# Mutating a nanobody against the bacterial toxin ParE1

Target, toxin ParE1: MHKSKYKLSKLAQAHLHKIKNYTVINFSQMQWNSYKDTLLTGFQMLAENPAVGRSCNDIYQNGFYFPIGKHTAYFTKEDGFILVVAVLGQSQLPQNHLR

Starting nanobody (numbered sequentially along the chain): QVQLVESGGGSVQAGGSLRLSCAASGNTLSSYALGWFRQAPGKEREGVAALYSGFGATYYADSVKGRFTVSLDNAKNTVYLQMNSLKPEDTALYYCAAAEYWVGPFEAEEGDVDYWGQGTQVTVSA

In silico complex, binder last:
């Protein structure tokens, strides 16, 4: 039985790297391990339930978003998977960070 | 242009341990999602373990959780698979793999691998 899948874009991977660095520096490695699991579990949930995403087509063509933890995942729905294109904090404006 | 070379395979009795190594040339492994796959005779290749050090993600197949550990030595540009408490069912040809993108769940996507090693044989006798 195949699970629905997600793929992280290079930009999304860079965003996660920055979140990791911030979390480790300001809190701890243990806090990052926990929060990383929250984010990855959230991405898996979105892959399995992409309809929960809200449209942001006015910002990113065929784009959707959904909050996970303290961040918002931005993604597109692809054939057989979702592509996570960005992971942004609440104060980040998506039009300034989406490429 | 990443070349991956596995080593460390061999024969061991059930309950034993082996450590596989995968040395890379052409680019640094820390930029990649890294994985180990295995293929037993007559079976499909399956994902065993994965690591992406960029944000510390790891994955282990249920059949190896608690027994296998994947790690990366950046200084040696080498990824390792420590295999403990080996069982005859672990007998397989083990492949190192590298991909530019993290995919979840890992067991779903051998097809997203960009670079494969040649494989190293692990044989576990009862």
């Amino acid at each position: 039985m195949h699970k629905s899948k997600y793929k992280l874009s290079k930009l999304a991977q860079a965003h996660l790297h920055k979140i990791k660095n911030y979390t480790v520096i300001n809190f701890s490695q243990m806090q990052w391990n926990s929060y990383k699991d929250t984010l990855l579990t959230g991405f898996q949930m979105l892959a399995e339930n992409p309809a929960v995403g809200r449209s942001c087509n006015d910002i990113y063509q065929n784009g959707f978003y959904f909050p996970i933890g303290k961040h918002t995942a931005y993604f597109t729905k692809e054939d057989g998977f979702i592509l996570v294109v960005a992971v942004l904090g609440q104060s980040q404006l998506p039009q300034n960070h989406l490429r | 242009q990443v070349q991956l070379v596995e080593s460390g395979g061999g024969s061991v009795q059930a309950g034993g341990s082996l450590r596989l190594s995968c040395a890379a040339s052409g680019n640094t492994l820390s930029s990649y999602a890294l994985g180990w796959f295995r293929q037993a005779p007559g079976k499909e290749r399956e994902g065993v373990a994965a690591l992406y050090s960029g944000f510390g993600a790891t994955y282990y197949a249920d059949s190896v959780k608690g027994r296998f550990t994947v790690s990366l030595d950046n200084a040696k540009n080498t990824v390792y698979l420590q295999m403990n408490s080996l069982k005859p069912e672990d007998t397989a040809l083990y492949y190192c793999a590298a991909a530019e993108y993290w995919v979840g769940p890992f067991e779903a996507e051998e097809g997203d691998v960009d670079y494969w090693g040649q494989g190293t044989q692990v044989t576990v006798s009862a």

All structures and binding outcomes here were predicted from computer models of the interface, and none was measured.

## P105K

The first mutant put lysine in place of P105, a proline in the nanobody's CDR3 that rested against the target's K3 and K5. Predicted affinity decreased sharply from that of the starting design. The mutant could not be placed on the target with confidence, so its contacts were unknown. Proline restricts the backbone, and losing that restraint may have let the loop slip out of its binding shape.

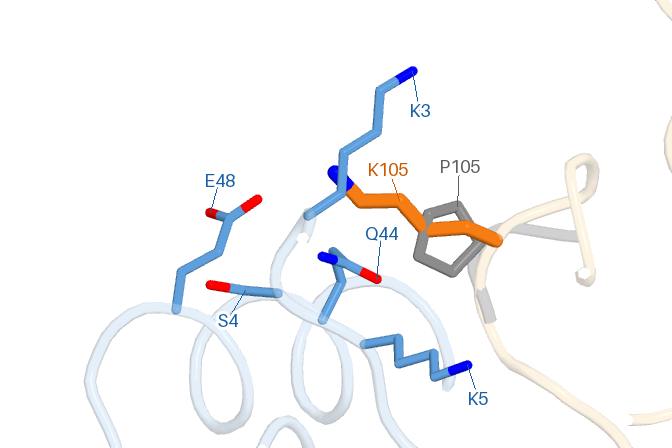
P105K near the target's K3, K5 and Q44, with the old side chain in gray, the new one in orange and target residues in blue. Only one of the repeated predictions is pictured each time, with dashes for its possible hydrogen bonds; a bond that most other predictions lack is treated as absent in the text.

## D112L

D112, later in CDR3, formed a salt bridge with K5 on a strand of the target, and was changed to leucine. This mutant underperformed the starting design in silico. No reliable bound structure emerged. Leucine is close to aspartate in size but carries no charge, so the likely cost was the pairing with the lysine.

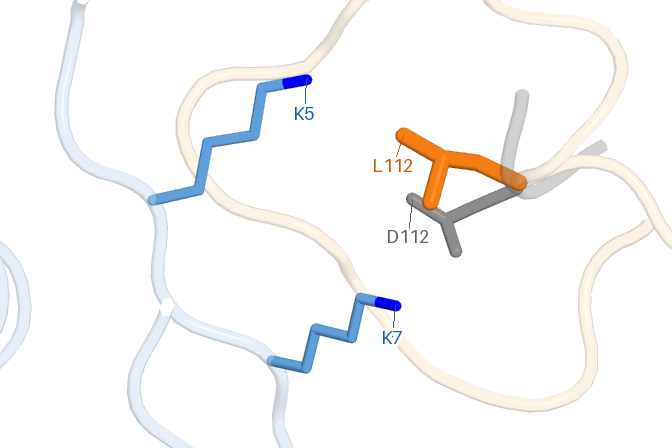
D112L beside the target's K5 and K7.

## G104W

G104 in CDR3 made a main-chain to main-chain hydrogen bond with the target's Y6, the kind that joins neighboring β-strands. Replacing it with tryptophan brought a large decrease in predicted affinity. The model did not settle on a binding mode. Possibly the broad indole could not be accommodated while the two backbones stayed close enough to pair.

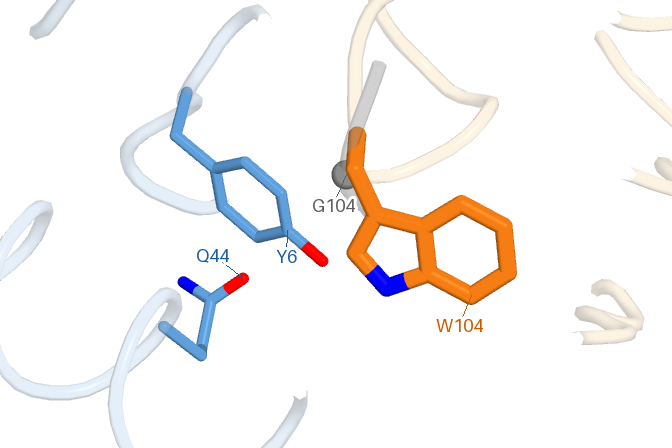
G104W with the target's Y6 and Q44.

## Y101L

Leucine was next substituted for Y101, a CDR3 tyrosine that lay across the target's K7, S9 and K10. In silico, the mutant underperformed the starting design by a wide margin, and its position on the target was uncertain. A flat aromatic ring is a good partner for the long aliphatic stems of lysines. The shorter, branched leucine probably could not cover the same surface.

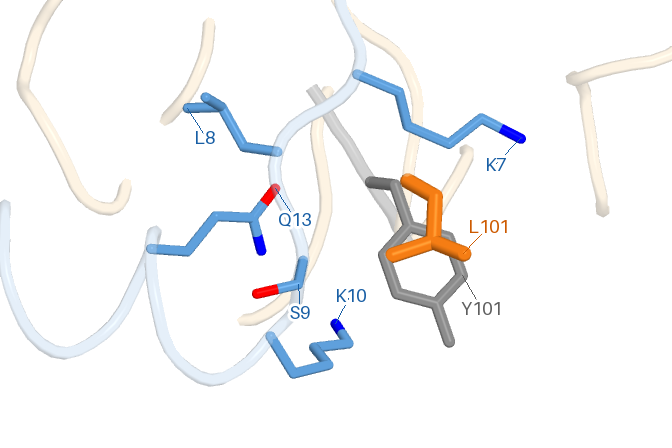
Y101L, laid onto the earlier design's pose, with the target's K7, S9 and K10.

## S31D

S31 in CDR1 only grazed the target's K10, and this mutant made it an aspartate. Predicted affinity was essentially unchanged, so the starting design remained the running best. D31 was just as marginal a neighbor of K10 and formed no salt bridge. An opposite charge at the edge of the interface apparently added little without a close approach.

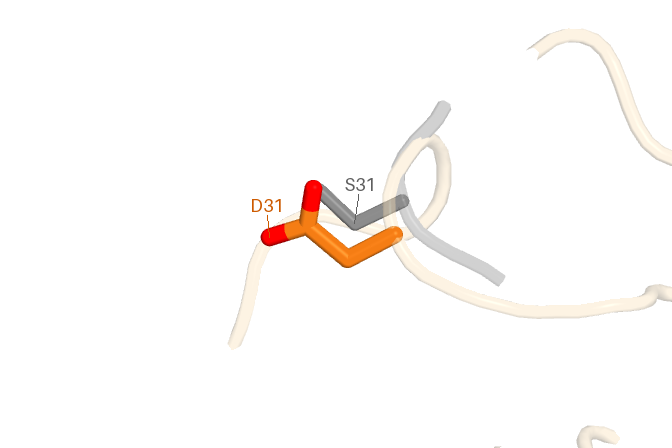
S31D, with no target residue near enough to be drawn.

## G54H

In CDR2, the backbone of G54 hydrogen-bonded to H17 on a target helix. With histidine in place of the glycine, predicted affinity fell steeply. There was no trustworthy complex to inspect. Glycine can adopt backbone angles that other residues disfavor and can sit very close to another surface, and either property might have mattered here.

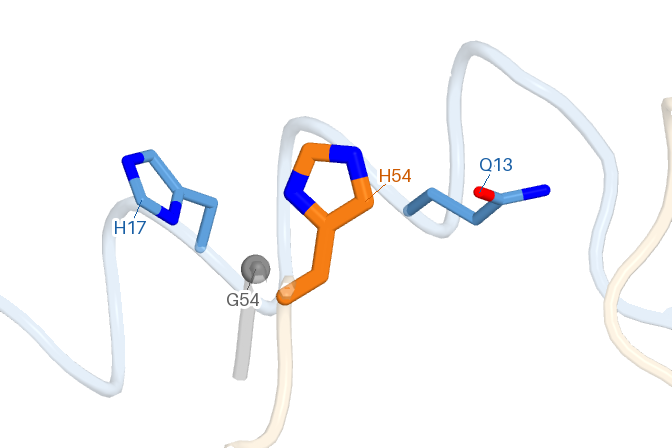
G54H next to the target's Q13 and H17.

## G104Y

Tyrosine was introduced at G104, the CDR3 glycine whose backbone paired with the target's Y6. The mutant outperformed the starting design in silico and became the running best.

Y104 preserved the main-chain hydrogen bond and added side-chain packing against Y6 and the helical Q44 of the target. The gain probably came from covering a surface that glycine left bare, at no cost to the backbone pairing. Since tryptophan had done so poorly, a large aromatic group was not sufficient, and the shape of the single ring, or its hydroxyl, seemed to matter.

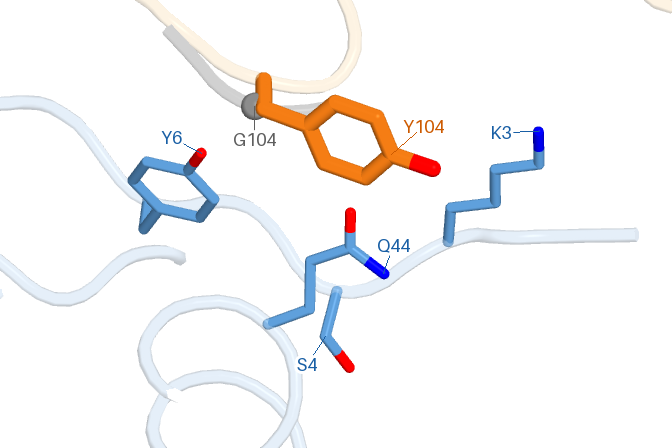
G104Y among the target's K3, S4, Y6 and Q44.

## Y104T

On the G104Y background, threonine replaced the new tyrosine, which paired with the backbone of the target's Y6 and leaned on Y6 and Q44. Predicted affinity dropped far below that of the running best, and the mutant had no well-defined placement. Threonine has a hydroxyl and often suits strands, but it was probably too short to reproduce the ring's packing.

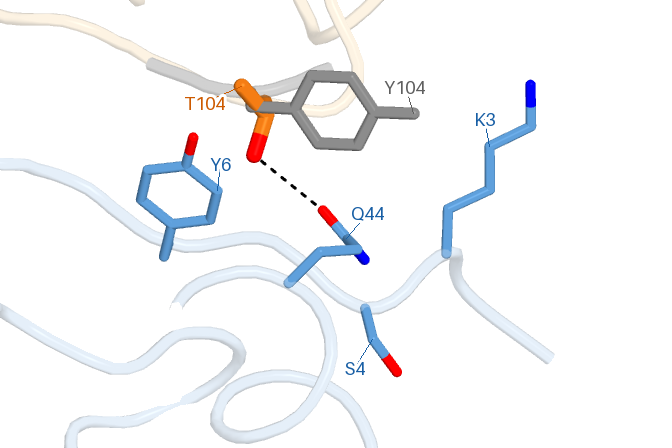
Y104T with the target's Y6 and Q44 and nearby K3 and S4.

## G54S

In the running best, G54 of CDR2 only brushed the target's H17 and K20. It was mutated to serine, one of the smallest additions possible. The mutant underperformed badly in silico and gave no dependable binding geometry. That even serine was so costly suggested a need for glycine itself, perhaps for the conformation of the loop, although its faint contacts could not establish this.

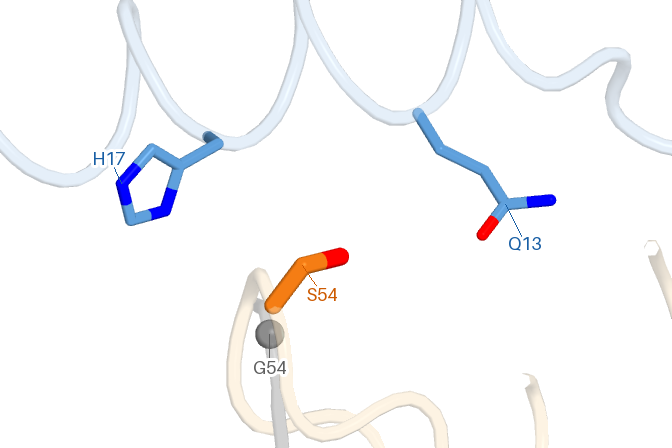
G54S beside the target's Q13 and H17.

## E109D

E109 in CDR3 was salt-bridged to the target's K5, and aspartate shortened it by one methylene group. The mutant performed about as well as the running best in silico and was not carried forward. D109 kept the salt bridge. A flexible lysine can presumably reach a carboxylate at either distance, which would make the exact length unimportant.

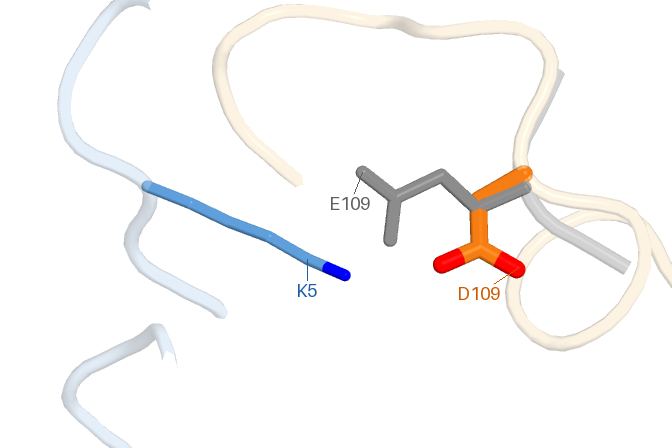
E109D and the target's K5.

## V103I

V103 in CDR3, which sat against K5 and K7 on the target strand, was lengthened to isoleucine. Predicted affinity decreased relative to the running best. I103 touched the same two lysines, but elsewhere in the loop the nanobody's E100 lost its backbone hydrogen bond to the target's Q13. The extra carbon may have nudged CDR3 enough to weaken that contact while finding no new partner of its own.

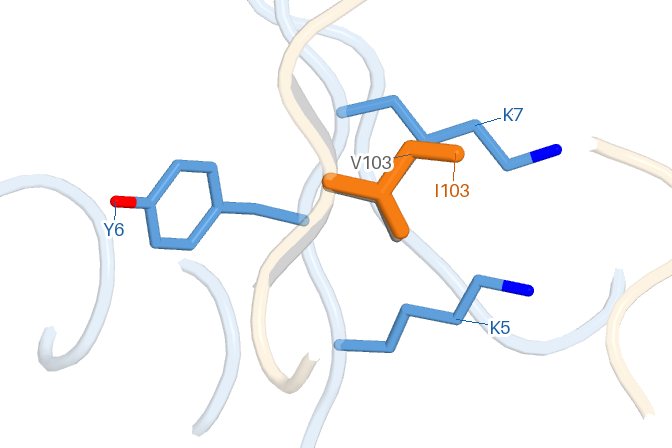
V103I against the target's K5, Y6 and K7.

## Y104S

This mutant exchanged Y104, with its backbone bond to the target's Y6 and its ring against Y6 and Q44, for serine. A large decrease in predicted affinity followed, and the bound arrangement was left unresolved. As with threonine, a hydroxyl held close to the backbone appeared to be no substitute for the whole tyrosine side chain.

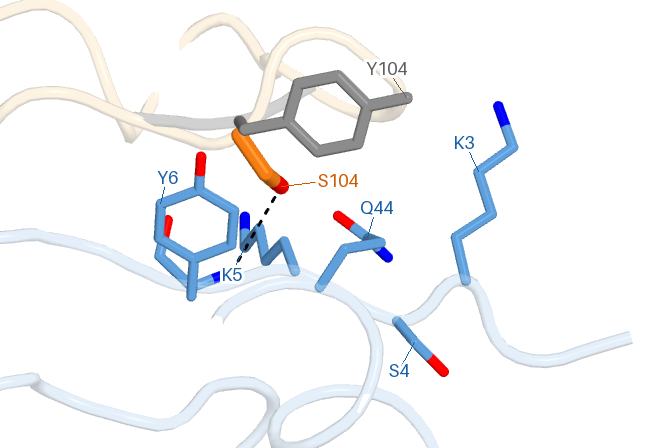
Y104S surrounded by the target's K3, S4, K5, Y6 and Q44.

## Y104N

Asparagine was the next replacement for the Y104 ring that contacted the target's Y6 and Q44. In silico it underperformed the running best heavily, again without a convincing placement. An amide could in principle hydrogen-bond to glutamine, but it offers little surface for packing. The lost ring may not have been the whole explanation, because the starting design had docked with glycine here.

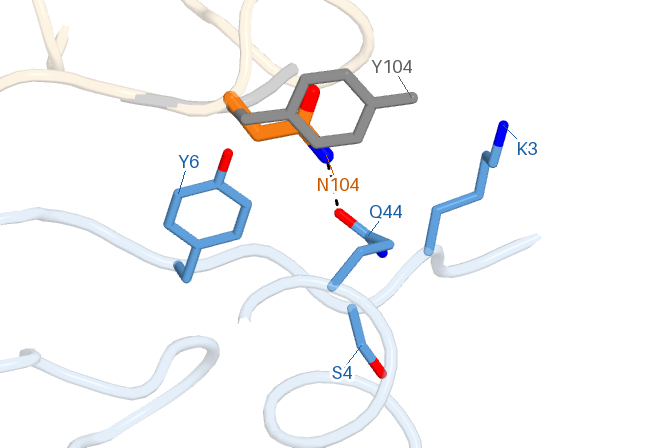
Y104N near the target's S4, Y6 and Q44.

## P105E

P105, the CDR3 proline lying against the target's K3 and K5, was changed to glutamate. Predicted affinity decreased greatly, and the model could not locate the mutant reliably on the target. Glutamate complements the two lysines in charge, yet it failed as lysine had. With both charges disfavored, the likelier requirement was proline's ring and the shape it gave the loop.

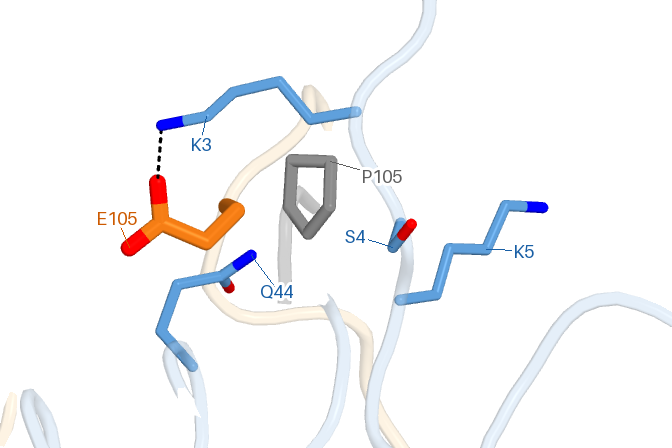
P105E with the target's K3, K5 and Q44.

## G54R

Arginine was placed at G54, the CDR2 glycine in light contact with the target's H17 and K20. The mutant fell far short of the running best in predicted affinity. This time a complex was modelled, with R54 packed against H17, but that contact did not explain the loss. Histidine, serine and arginine differ widely in size and charge, so their shared result pointed to the removal of glycine as the problem.

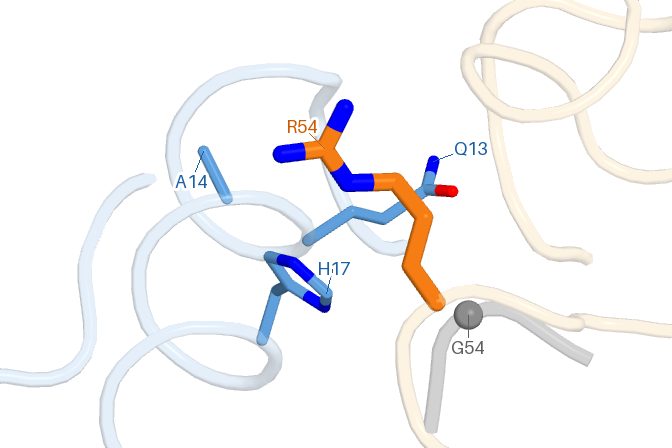
G54R alongside the target's Q13, A14 and H17.

## Y104L

Leucine, hydrophobic but not aromatic, took the place of Y104, which packed with the target's Y6 and Q44 and paired with the Y6 backbone. It underperformed the running best by a large margin in silico.

L104 scarcely reached either residue, and the main-chain bond was gone. The damage also spread along CDR3: Y101 lost its packing on the target's K10, and W102 lost its hydrogen bond to Y6 and its backbone bond to Q13. A poor fit at position 104 seemed to unseat the neighboring stretch of the loop.

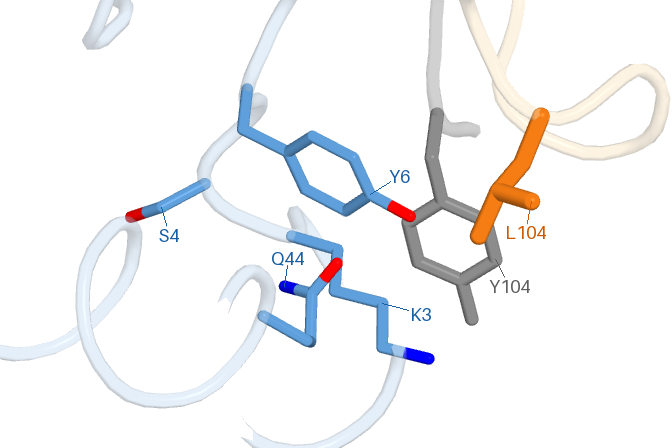
Y104L by the target's K3, S4, Y6 and Q44.

## V103W

V103, nestled against the target's K5 and K7, was enlarged to tryptophan. Predicted affinity went down from that of the running best. W103 kept the contact with K7 but lost that with K5, and a new salt bridge between the nanobody's E107 and the target's K3 did not make up the difference. Together with isoleucine, this suggested that valine already fitted the site and that more bulk shifted the loop.

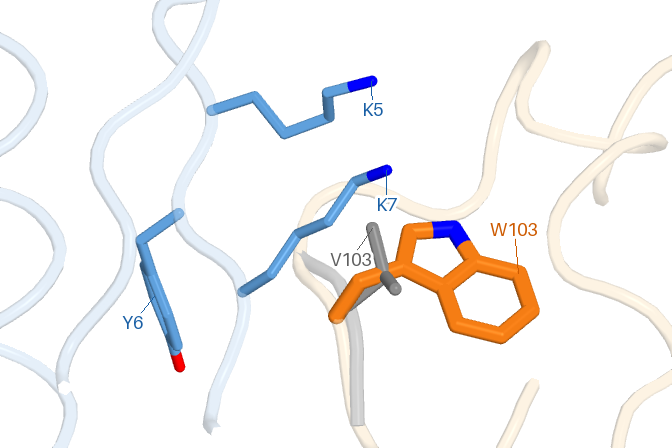
V103W over the target's K5, Y6 and K7.

## G56E

G56 in CDR2 made only glancing contact with the target's K36, and was mutated to glutamate. Predicted affinity increased, and this mutant, which retained G104Y, became the running best.

E56 hydrogen-bonded to the target's Q29 and W32 and made a backbone hydrogen bond to K36, all in a helical region. A carboxylate is a good acceptor for the NH groups of glutamine and tryptophan, and glutamate's reach probably let CDR2 engage partners that glycine could not. No salt bridge with K36 was modelled, so the benefit was better explained by hydrogen bonding than by a direct charge pair.

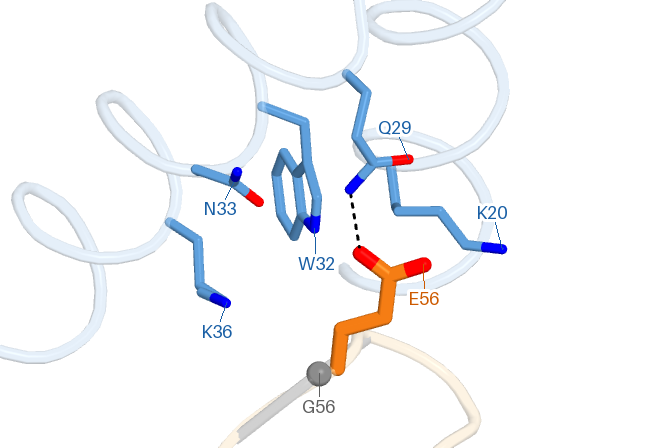
G56E among the target's K20, Q29, W32, N33 and K36.

## The final design: G56E/G104Y

The best design overall was G56E/G104Y, which far outperformed the starting nanobody in silico, although its interface was predicted with only moderate confidence.

Final sequence: QVQLVESGGGSVQAGGSLRLSCAASGNTLSSYALGWFRQAPGKEREGVAALYSGFEATYYADSVKGRFTVSLDNAKNTVYLQMNSLKPEDTALYYCAAAEYWVYPFEAEEGDVDYWGQGTQVTVSA

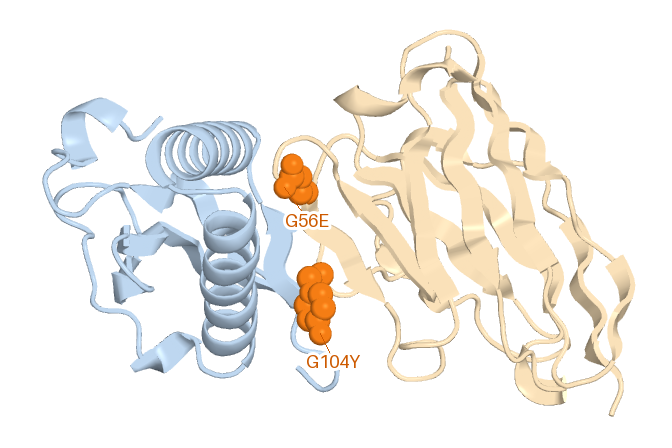
The final complex, with the target in pale blue, the nanobody in pale orange and the mutated side chains E56 and Y104 as orange spheres.

## What ParE1 wants from a binder

The predictions favored a CDR3 laid along the target's lysine-rich strand, with the backbones of W102 and Y104 paired to the target's L8 and Y6. They favored tyrosine at 104, against the target's Y6 and Q44, over every alternative tried. Beside it, the preferred residues were tyrosine at 101, a compact valine at 103 and proline at 105. An acid at 112 was favored for the target's lysines, and in the final model D112 bridged both K5 and K7. Position 109 accepted either acid, and its salt bridge was absent from the final model.

On the helical surface, the predictions favored glycine at CDR2 position 54 and glutamate at 56, reaching the target's Q29 and W32. The nanobody's Y52, F55, E100 and W102 also carried the interface, around the target's L8, Q13 and L16, but were never mutated, so their preferences remained untested.

The changes to avoid were a side chain at 54, extra bulk at 103, a charge in place of P105, and leucine in place of Y101 or D112. Adding acid merely because lysines were nearby brought no predicted benefit at 31 or 105. The predicted gains came from two glycine positions where a well-matched side chain could reach more of the target while the core contacts held.